# A small binder for an NTF2-family protein

Target sequence: MLAADILQKFVDEMGEAVMRERFDDYRAGVRLPLDILTSVASLTVSTVEDLRGGFDDFTEMLRNRSVTDMIRVVMDAGFESPDCVVGIYETNLLSGDQHVVPPFYSKMWLCRSGDAWQATKIHNTTQDHRWPMLLSRVNPVQWPPKELIQ
Starting binder sequence: MSEEEVEKLIESLRNATEKLREIIDSGEKPDDDINFLIEFLKKFVARMGKRVLRDSDLSEELKERLRKQLEEFLEILKEFEESQEQ

Predicted complex (target, then binder):
Amino acid sequence: MLAADILQKFVDEMGEAVMRERFDDYRAGVRLPLDILTSVASLTVSTVEDLRGGFDDFTEMLRNRSVTDMIRVVMDAGFESPDCVVGIYETNLLSGDQHVVPPFYSKMWLCRSGDAWQATKIHNTTQDHRWPMLLSRVNPVQWPPKELIQ
Amino acid sequence: MSEEEVEKLIESLRNATEKLREIIDSGEKPDDDINFLIEFLKKFVARMGKRVLRDSDLSEELKERLRKQLEEFLEILKEFEESQEQ
Repeated sequence: MLAADILQKFVDEMGEAVMRERFDDYRAGVRLPLDILTSVASLTVSTVEDLRGGFDDFTEMLRNRSVTDMIRVVMDAGFESPDCVVGIYETNLLSGDQHVVPPFYSKMWLCRSGDAWQATKIHNTTQDHRWPMLLSRVNPVQWPPKELIQ
Repeated sequence: MSEEEVEKLIESLRNATEKLREIIDSGEKPDDDINFLIEFLKKFVARMGKRVLRDSDLSEELKERLRKQLEEFLEILKEFEESQEQ
């Protein structure tokens, strides 16, 4: 199975868990501690309680914006090791057929757990890079290219 | 939460505060996707900080350091949000 197929299936399943507000399905896809990196902060989620809090906050934000669909599109992915997939995907948050925010990008690390994959780290960025300090580790020349995969 | 994890949180908040100051000083207005992500981060960090401050197993000195850093972070976020409403 290609790394991109693994990541696409994973983000589709996690997106469904979010849209259906099924925390148990979401939790199953996360290996704690989970590292979350943004241009503003580097955070570690160490407990199920903290993970649940973030999940509830995120689902509330989606409801407040009347989001009906969360569509992820994998742009590239590769095996960092036999048990670790690293890739980049685009997230589209839609209300009907209209974006509620511009599409944004994430880099994600998946590690194998038996026959399943679990997220261990995520780095959230934006598409247009107008906020360099929030995206300090992202270079526009590098953003869609393989440099973010390597 | 261990003392090491609280120290990492304090440092992350200090770094985030500095980065937000740079954004405000730049004068650039963020897009809605940036504001969406900042809103989520604000809620998440505040929740984690509040939980840590209620933990009876941590030293009062460490809690006071976290409290001060959280106050600075929340103040810069308020300033950031006000700068975007103009």

The target is a nuclear transport factor 2 family protein from Rhodobacterales, possibly one domain of it. The binder is an 86-residue minibinder. The site combines a helical stretch from Glu49 to Arg65, rich in acids but also carrying Phe58 and Met61, with strand residues such as Leu43, Val45, Leu93 and Phe104, and loops around Val40, Pro102 and Gln150. Every structure and every outcome here comes from computation; nothing was tested at the bench. Each variant is compared with the current lead, which at first is the starting design, and replaces it only by scoring above it.

1. The starting design has no confident predicted pose. What happens when Asp31, in a binder loop, becomes serine (D31S)? The variant scores far above the starting design and becomes the current lead. Ser31 itself has no steady contact with the target, and there is no reliable earlier pose to compare. The mutation removes a negative charge from a run of three acids, but the contacts do not explain the gain.

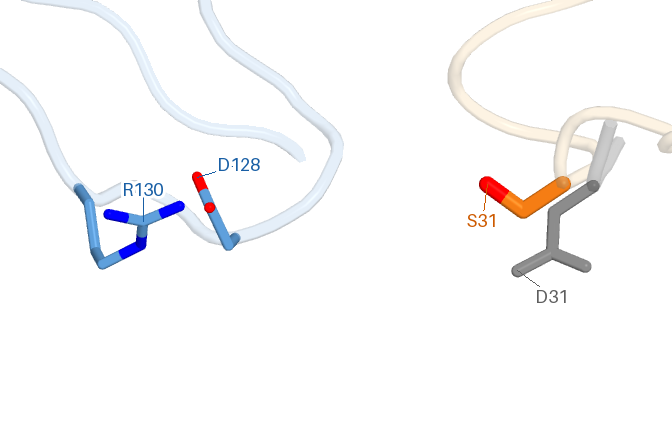
D31S, with the old side chain gray, the new one orange and the target's Asp128 and Arg130 blue. Throughout, dashed lines are the polar contacts of just the one model drawn; a bond that most other predictions lack is treated as absent in the text.

2. Does a positive charge help at Ser26, near the end of the binder's first helix (S26K)? No: this variant scores below the current lead, which stays. Neither Ser26 nor Lys26 holds a steady contact with the target. Elsewhere, binder Asp55 no longer sits near the target's Glu49, a like-charged neighbor. Losing that clash should help if anything, so the contacts leave the drop unexplained.

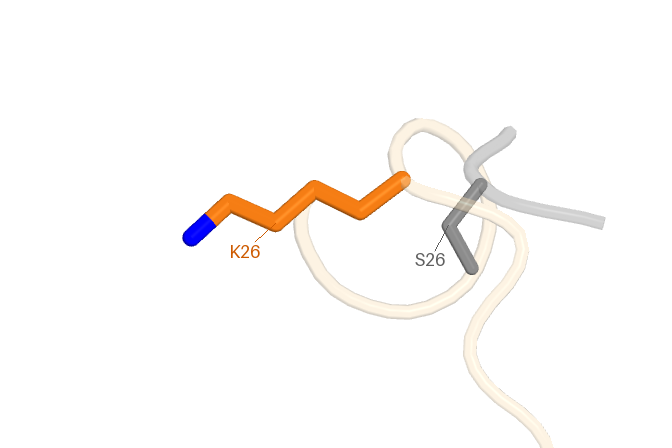
S26K, with no target residue close enough to be drawn.

3. Met48 lies on the binder's second helix. Can leucine replace it (M48L)? The variant scores below the current lead, so methionine is kept. Met48 rests against the target's Asp50, while Leu48 only grazes Asp50 and Thr44. Leucine's shorter side chain probably reaches less well. The like-charge approach of binder Asp55 to target Glu49 also disappears, without rescuing the score.

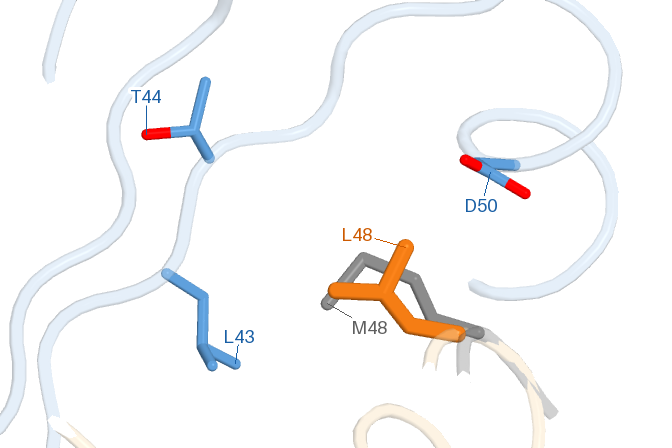
M48L, with the target's Leu43, Thr44 and Asp50.

4. What if Leu9, on the first helix, becomes tyrosine (L9Y)? The result falls far below the current lead, and the mutation is dropped. Leu9 makes only light contact with the target's Leu43, yet with Tyr9 the prediction no longer settles on a confident pose. Perhaps the larger, more polar side chain is hard to accommodate here.

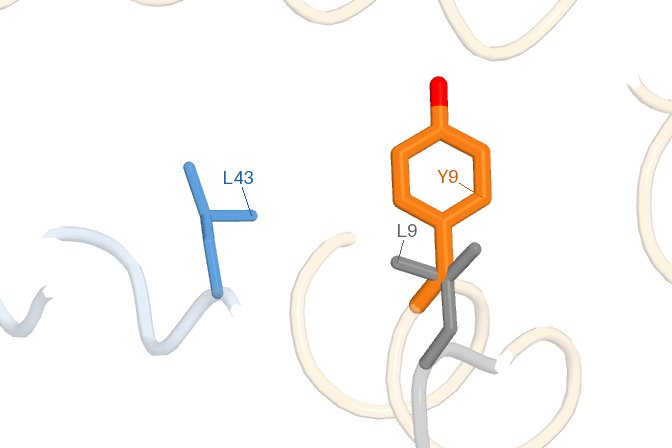
L9Y, with the target's Leu43.

5. Would an aromatic ring serve better than the small hydroxyl of Ser12, also on the first helix (S12F)? It scores below the current lead, which is unchanged. Ser12's side chain hydrogen-bonds to the backbone of the target's Ser42; Phe12 trades that for packing against Ala41 and Leu43. Binder Glu5 gains contacts with target Thr44 and Ser46, and binder Lys19 with target Trp131. In return, binder Ala16 loses target Ala41, and both Asp33 and Phe36 lose target Phe104. The bulk of the ring may be what disturbs these neighbors.

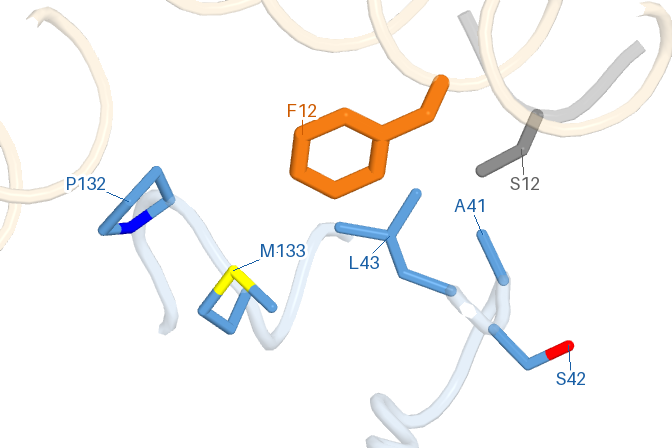
S12F, with the target's Ala41, Ser42, Leu43, Pro132 and Met133.

6. Asp33 begins the second helix. How does serine do there (D33S)? It scores above the current lead and takes its place, so the lead now carries D31S and D33S. Asp33 already lies against the target's Pro102 and Phe104. Ser33 keeps both contacts and adds a side-chain hydrogen bond to the backbone of Pro102, although binder Phe36 loses its contact with Phe104. A small, uncharged hydroxyl probably suits these nonpolar neighbors better than a carboxylate.

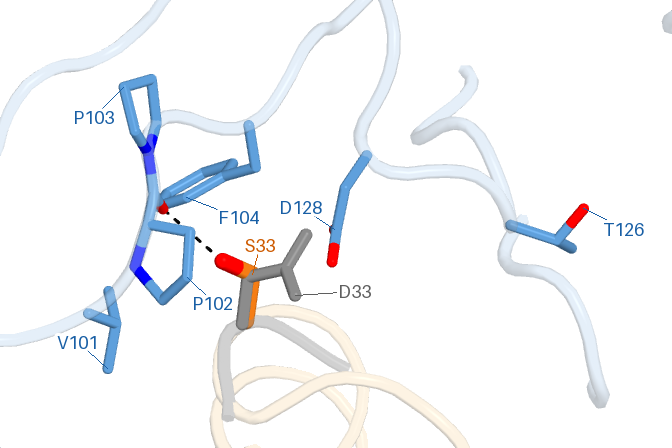
D33S, with the target's Val101, Pro102, Pro103, Phe104, Thr126 and Asp128.

7. Can phenylalanine improve on Lys19, on the first helix (K19F)? The variant scores below the current lead and is set aside. Lysine and phenylalanine both lie against the target's Val40, so the ring wins no new partner of its own. Binder Glu5, Ser12 and Leu41 gain contacts with target Thr44, Ala41 and Val40. However, Ala16 loses target Ala41, and Ser33 loses both its hydrogen bond to Pro102 and its contact with Phe104. The larger ring may cost more around it than it brings.

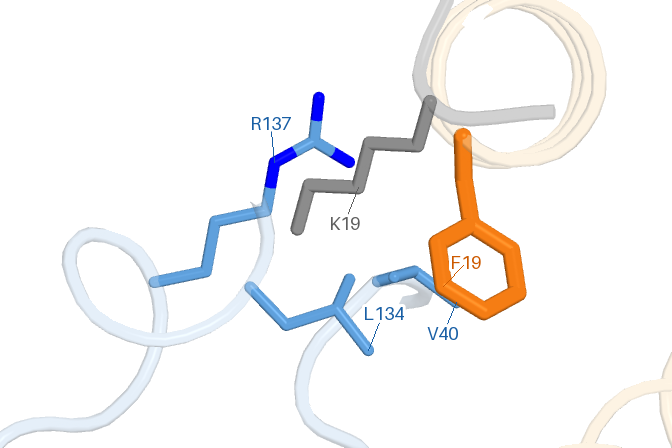
K19F, with the old binder laid onto the new pose and the target's Val40, Leu134 and Arg137.

8. Val45 is on the second helix. What does one extra carbon do (V45I)? Almost nothing: the variant scores level with the current lead, which stays. Valine and isoleucine both pack against the target's Leu43. The likely reading is that two similar branched, nonpolar side chains do the same job.

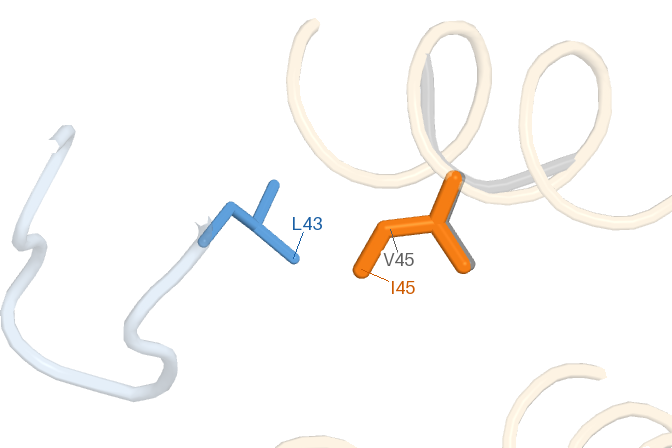
V45I, with the target's Leu43.

9. Is tyrosine a fair exchange for Glu5, early in the first helix (E5Y)? Far from it; the score drops well below the current lead, and glutamate remains. Glu5 hydrogen-bonds to the target's Ser46. Tyr5 instead packs against Thr44 and hydrogen-bonds to its backbone. Binder Phe36 gains target Phe104, while binder Phe44 loses target Gly54. The swap removes a charge and adds bulk, but these contacts alone do not account for so large a fall.

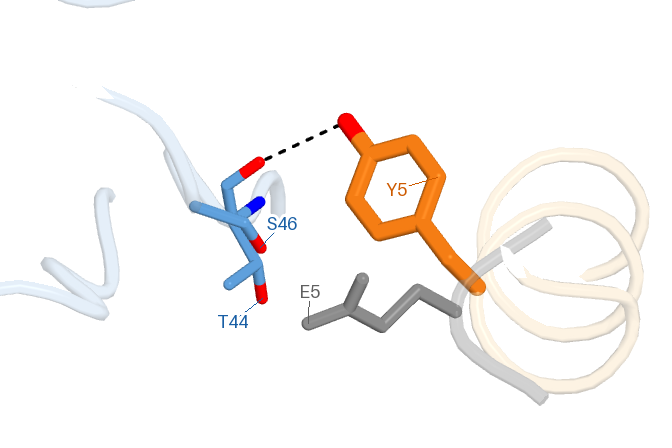
E5Y, with the target's Thr44 and Ser46.

10. What remains if Lys19 is trimmed to alanine (K19A)? The score is about the same, so the current lead stands. Lysine's contact with the target's Val40 goes, and Ala19 makes only a faint one with Leu134. In this background, the lysine's contact with Val40 seems to add little.

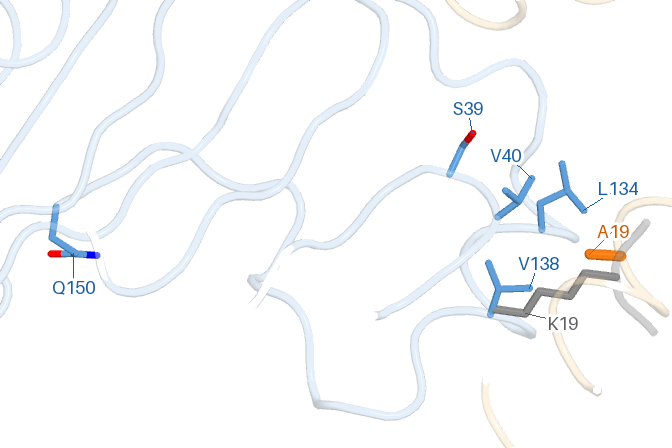
K19A, with the target's Ser39, Val40, Leu134, Val138 and Gln150.

11. Leu41 is on the second helix. Will tyrosine do in its place (L41Y)? It scores level with the current lead, which is retained. Both side chains pack against the target's Ala41 and Leu43, perhaps because tyrosine's ring can still offer a nonpolar face. Around it, binder Ala16 loses target Ala41, Val45 loses Leu43 and Arg51 loses Glu49, yet the score holds.

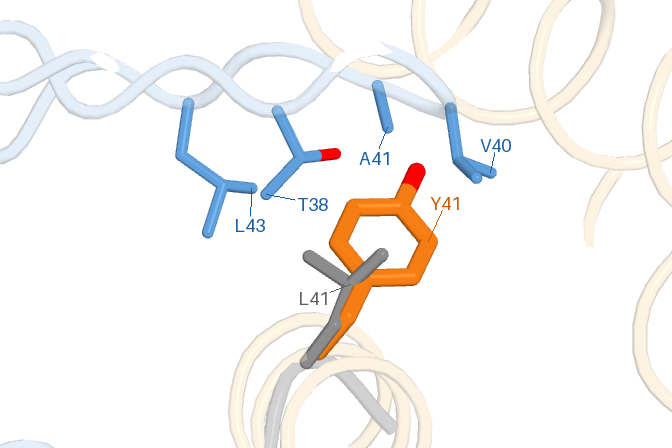
L41Y, with the target's Thr38, Val40, Ala41 and Leu43.

12. What does Asp32, at the start of the second helix, become as a tyrosine (D32Y)? A serious loss: the variant scores far below the current lead and is not kept. Asp32 packs against the target's Val101, whereas Tyr32 leaves no confident pose at all. The much larger side chain may simply not fit.

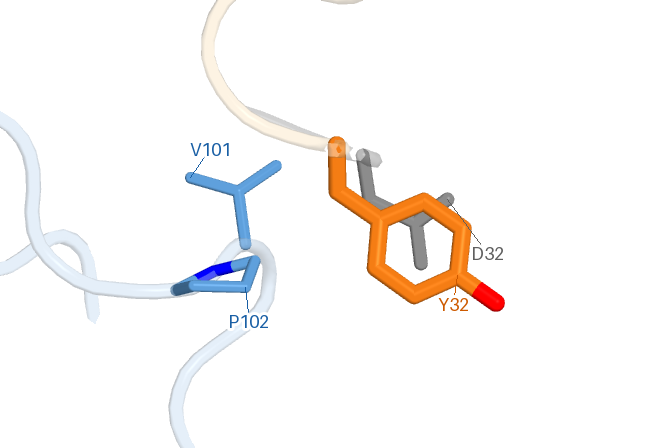
D32Y, with the target's Val101 and Pro102.

13. Could a smaller nonpolar residue stand in for Phe36, on the second helix (F36I)? It scores far below the current lead, so phenylalanine stays. Phe36 touches the target's Phe58, Met61, Arg65, Leu93 and Val101; Ile36 keeps only Arg65, and the whole pose shifts. Binder Ser33 loses Pro102 and Phe104, and Ile34 loses Thr126. Isoleucine probably lacks the size and flat aromatic surface to hold so many neighbors.

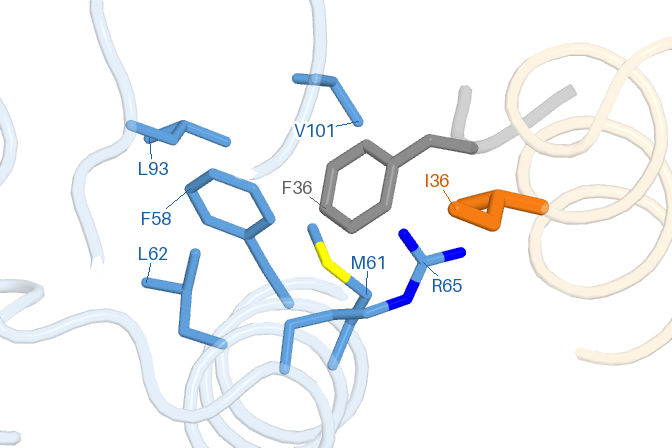
F36I, with the target's Phe58, Met61, Leu62, Arg65, Leu93 and Val101.

14. If Asp32 gives up its side chain altogether, what follows (D32G)? The variant scores below the current lead, and aspartate is retained. Gly32 only brushes the target's Val101 and Pro102. Binder Phe36 gains target Phe104, but Ser33 loses its hydrogen bond to Pro102. With no side chain, glycine has little to offer Val101.

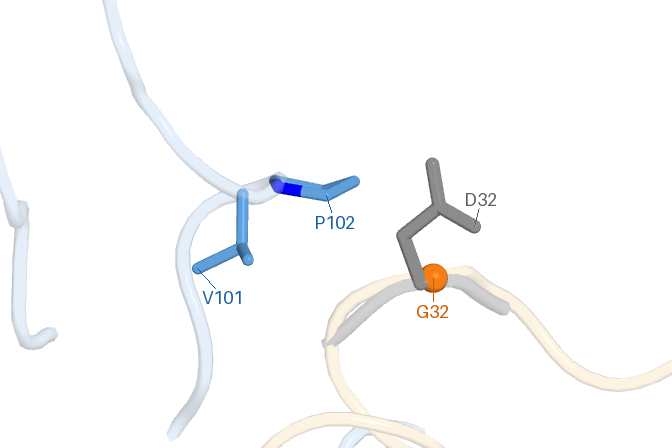
D32G, with the target's Val101 and Pro102.

15. And if the charge at Asp32 is reversed (D32R)? The score lands far below the current lead, which is unchanged. The contact with the target's Val101 cannot be followed, because Arg32 yields no confident pose. Arginine is both much larger than aspartate and opposite in charge, and either could be at fault.

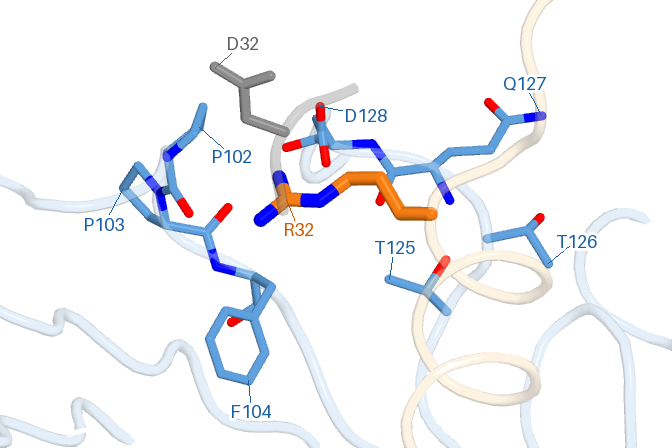
D32R, laid onto the earlier design's pose, with the target's Pro102, Pro103, Phe104, Thr125, Thr126, Gln127 and Asp128.

16. Phe40, on the second helix, has an acid among its target neighbors. Does lysine exploit it (F40K)? No, the variant scores far below the current lead and is rejected. Phe40 packs against the target's Gly54, Asp57, Phe58 and Met61; with Lys40, no confident pose survives. A charged side chain is probably a poor substitute for an aromatic one beside Phe58 and Met61, even with Asp57 close by.

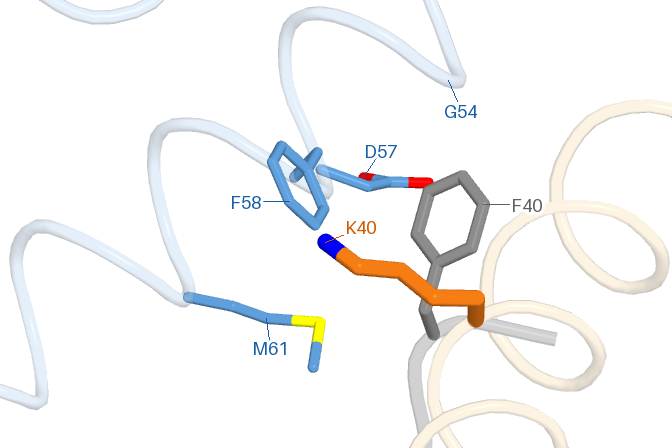
F40K, laid onto the earlier design's pose, with the target's Gly54, Asp57, Phe58 and Met61.

17. Glu28 sits in the loop between the first two helices. What does isoleucine do there (E28I)? It scores above the current lead and replaces it, so the lead now carries D31S, D33S and E28I. Glu28 has no steady contact with the target, while Ile28 packs against Gln150. A nonpolar side chain may find a use for the carbon chain of that glutamine where a charged one did not.

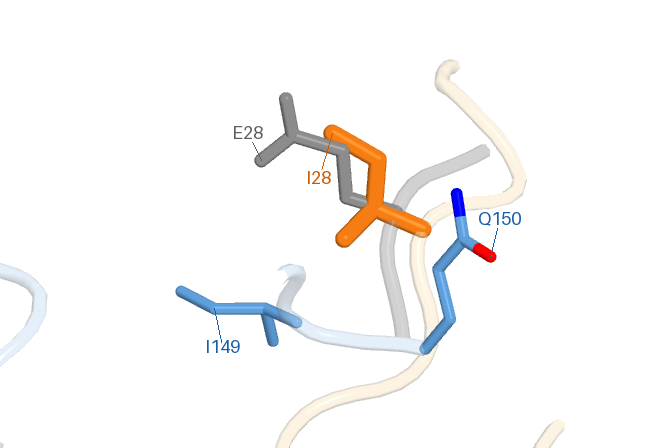
E28I, with the target's Ile149 and Gln150.

18. Does K19A behave the same now that Ile28 is present? Not quite: this time it scores below the current lead, and Lys19 stays. Ala19 does lie against the target's Val40, as lysine does, and binder Asp32 gains Val101. Binder Leu20, however, loses Val40. That is the one contact lost, and it may not be the whole reason.

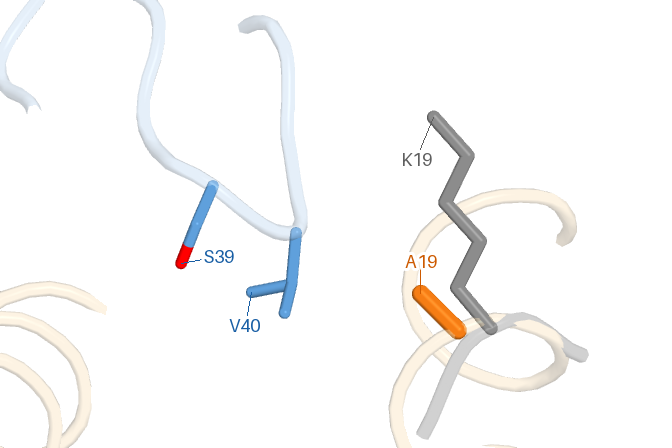
K19A, with the target's Ser39 and Val40.

Final binder sequence: MSEEEVEKLIESLRNATEKLREIIDSGIKPSDSINFLIEFLKKFVARMGKRVLRDSDLSEELKERLRKQLEEFLEILKEFEESQEQ

The best design overall is the starting binder with D31S, D33S and E28I. It scores far above the start, and its predicted interface is confident.

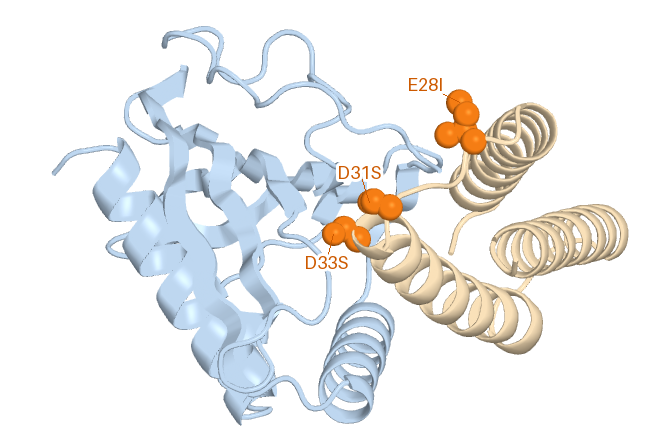
The whole final complex, with the target pale blue, the binder pale orange and the side chains that differ from the start as orange spheres.

What does this target want from a binder? The predictions favor a second helix with aromatic residues at its center. Phe36 and Phe40 meet the target's Phe58 and Met61, and the isoleucine and lysine tried there, respectively, do great harm. Leu41 and Val45 cover Leu43, where similar size or nonpolar surface seems enough: tyrosine and isoleucine, respectively, are tolerated. Further along, Met48 appears to need its length.

The target's acidic helix invites positive charge at the edge of the interface. In the final model, binder Arg47, Arg51 and Arg54 form salt bridges with Asp57, Asp50 and Glu49, and binder Glu39 pairs with Arg65. No variant tests these four directly.

Near Pro102, a small hydroxyl is favored at position 33, and aspartate at 32 outscores tyrosine, arginine and glycine. At 28, a nonpolar side chain that reaches Gln150 is favored. Serine at 31 helps greatly for reasons the contacts do not show.

On the first helix, the predictions favor keeping Glu5, Leu9 and Ser12 over the aromatic replacements tried. Lys19 is less decisive: phenylalanine scores lower, and alanine scores level in one background and lower in another. The main things to avoid are bulky replacements at 9 and 32 and the loss of the aromatic rings at 36 and 40. Because several mutations also disturb contacts elsewhere, these remain leanings rather than rules.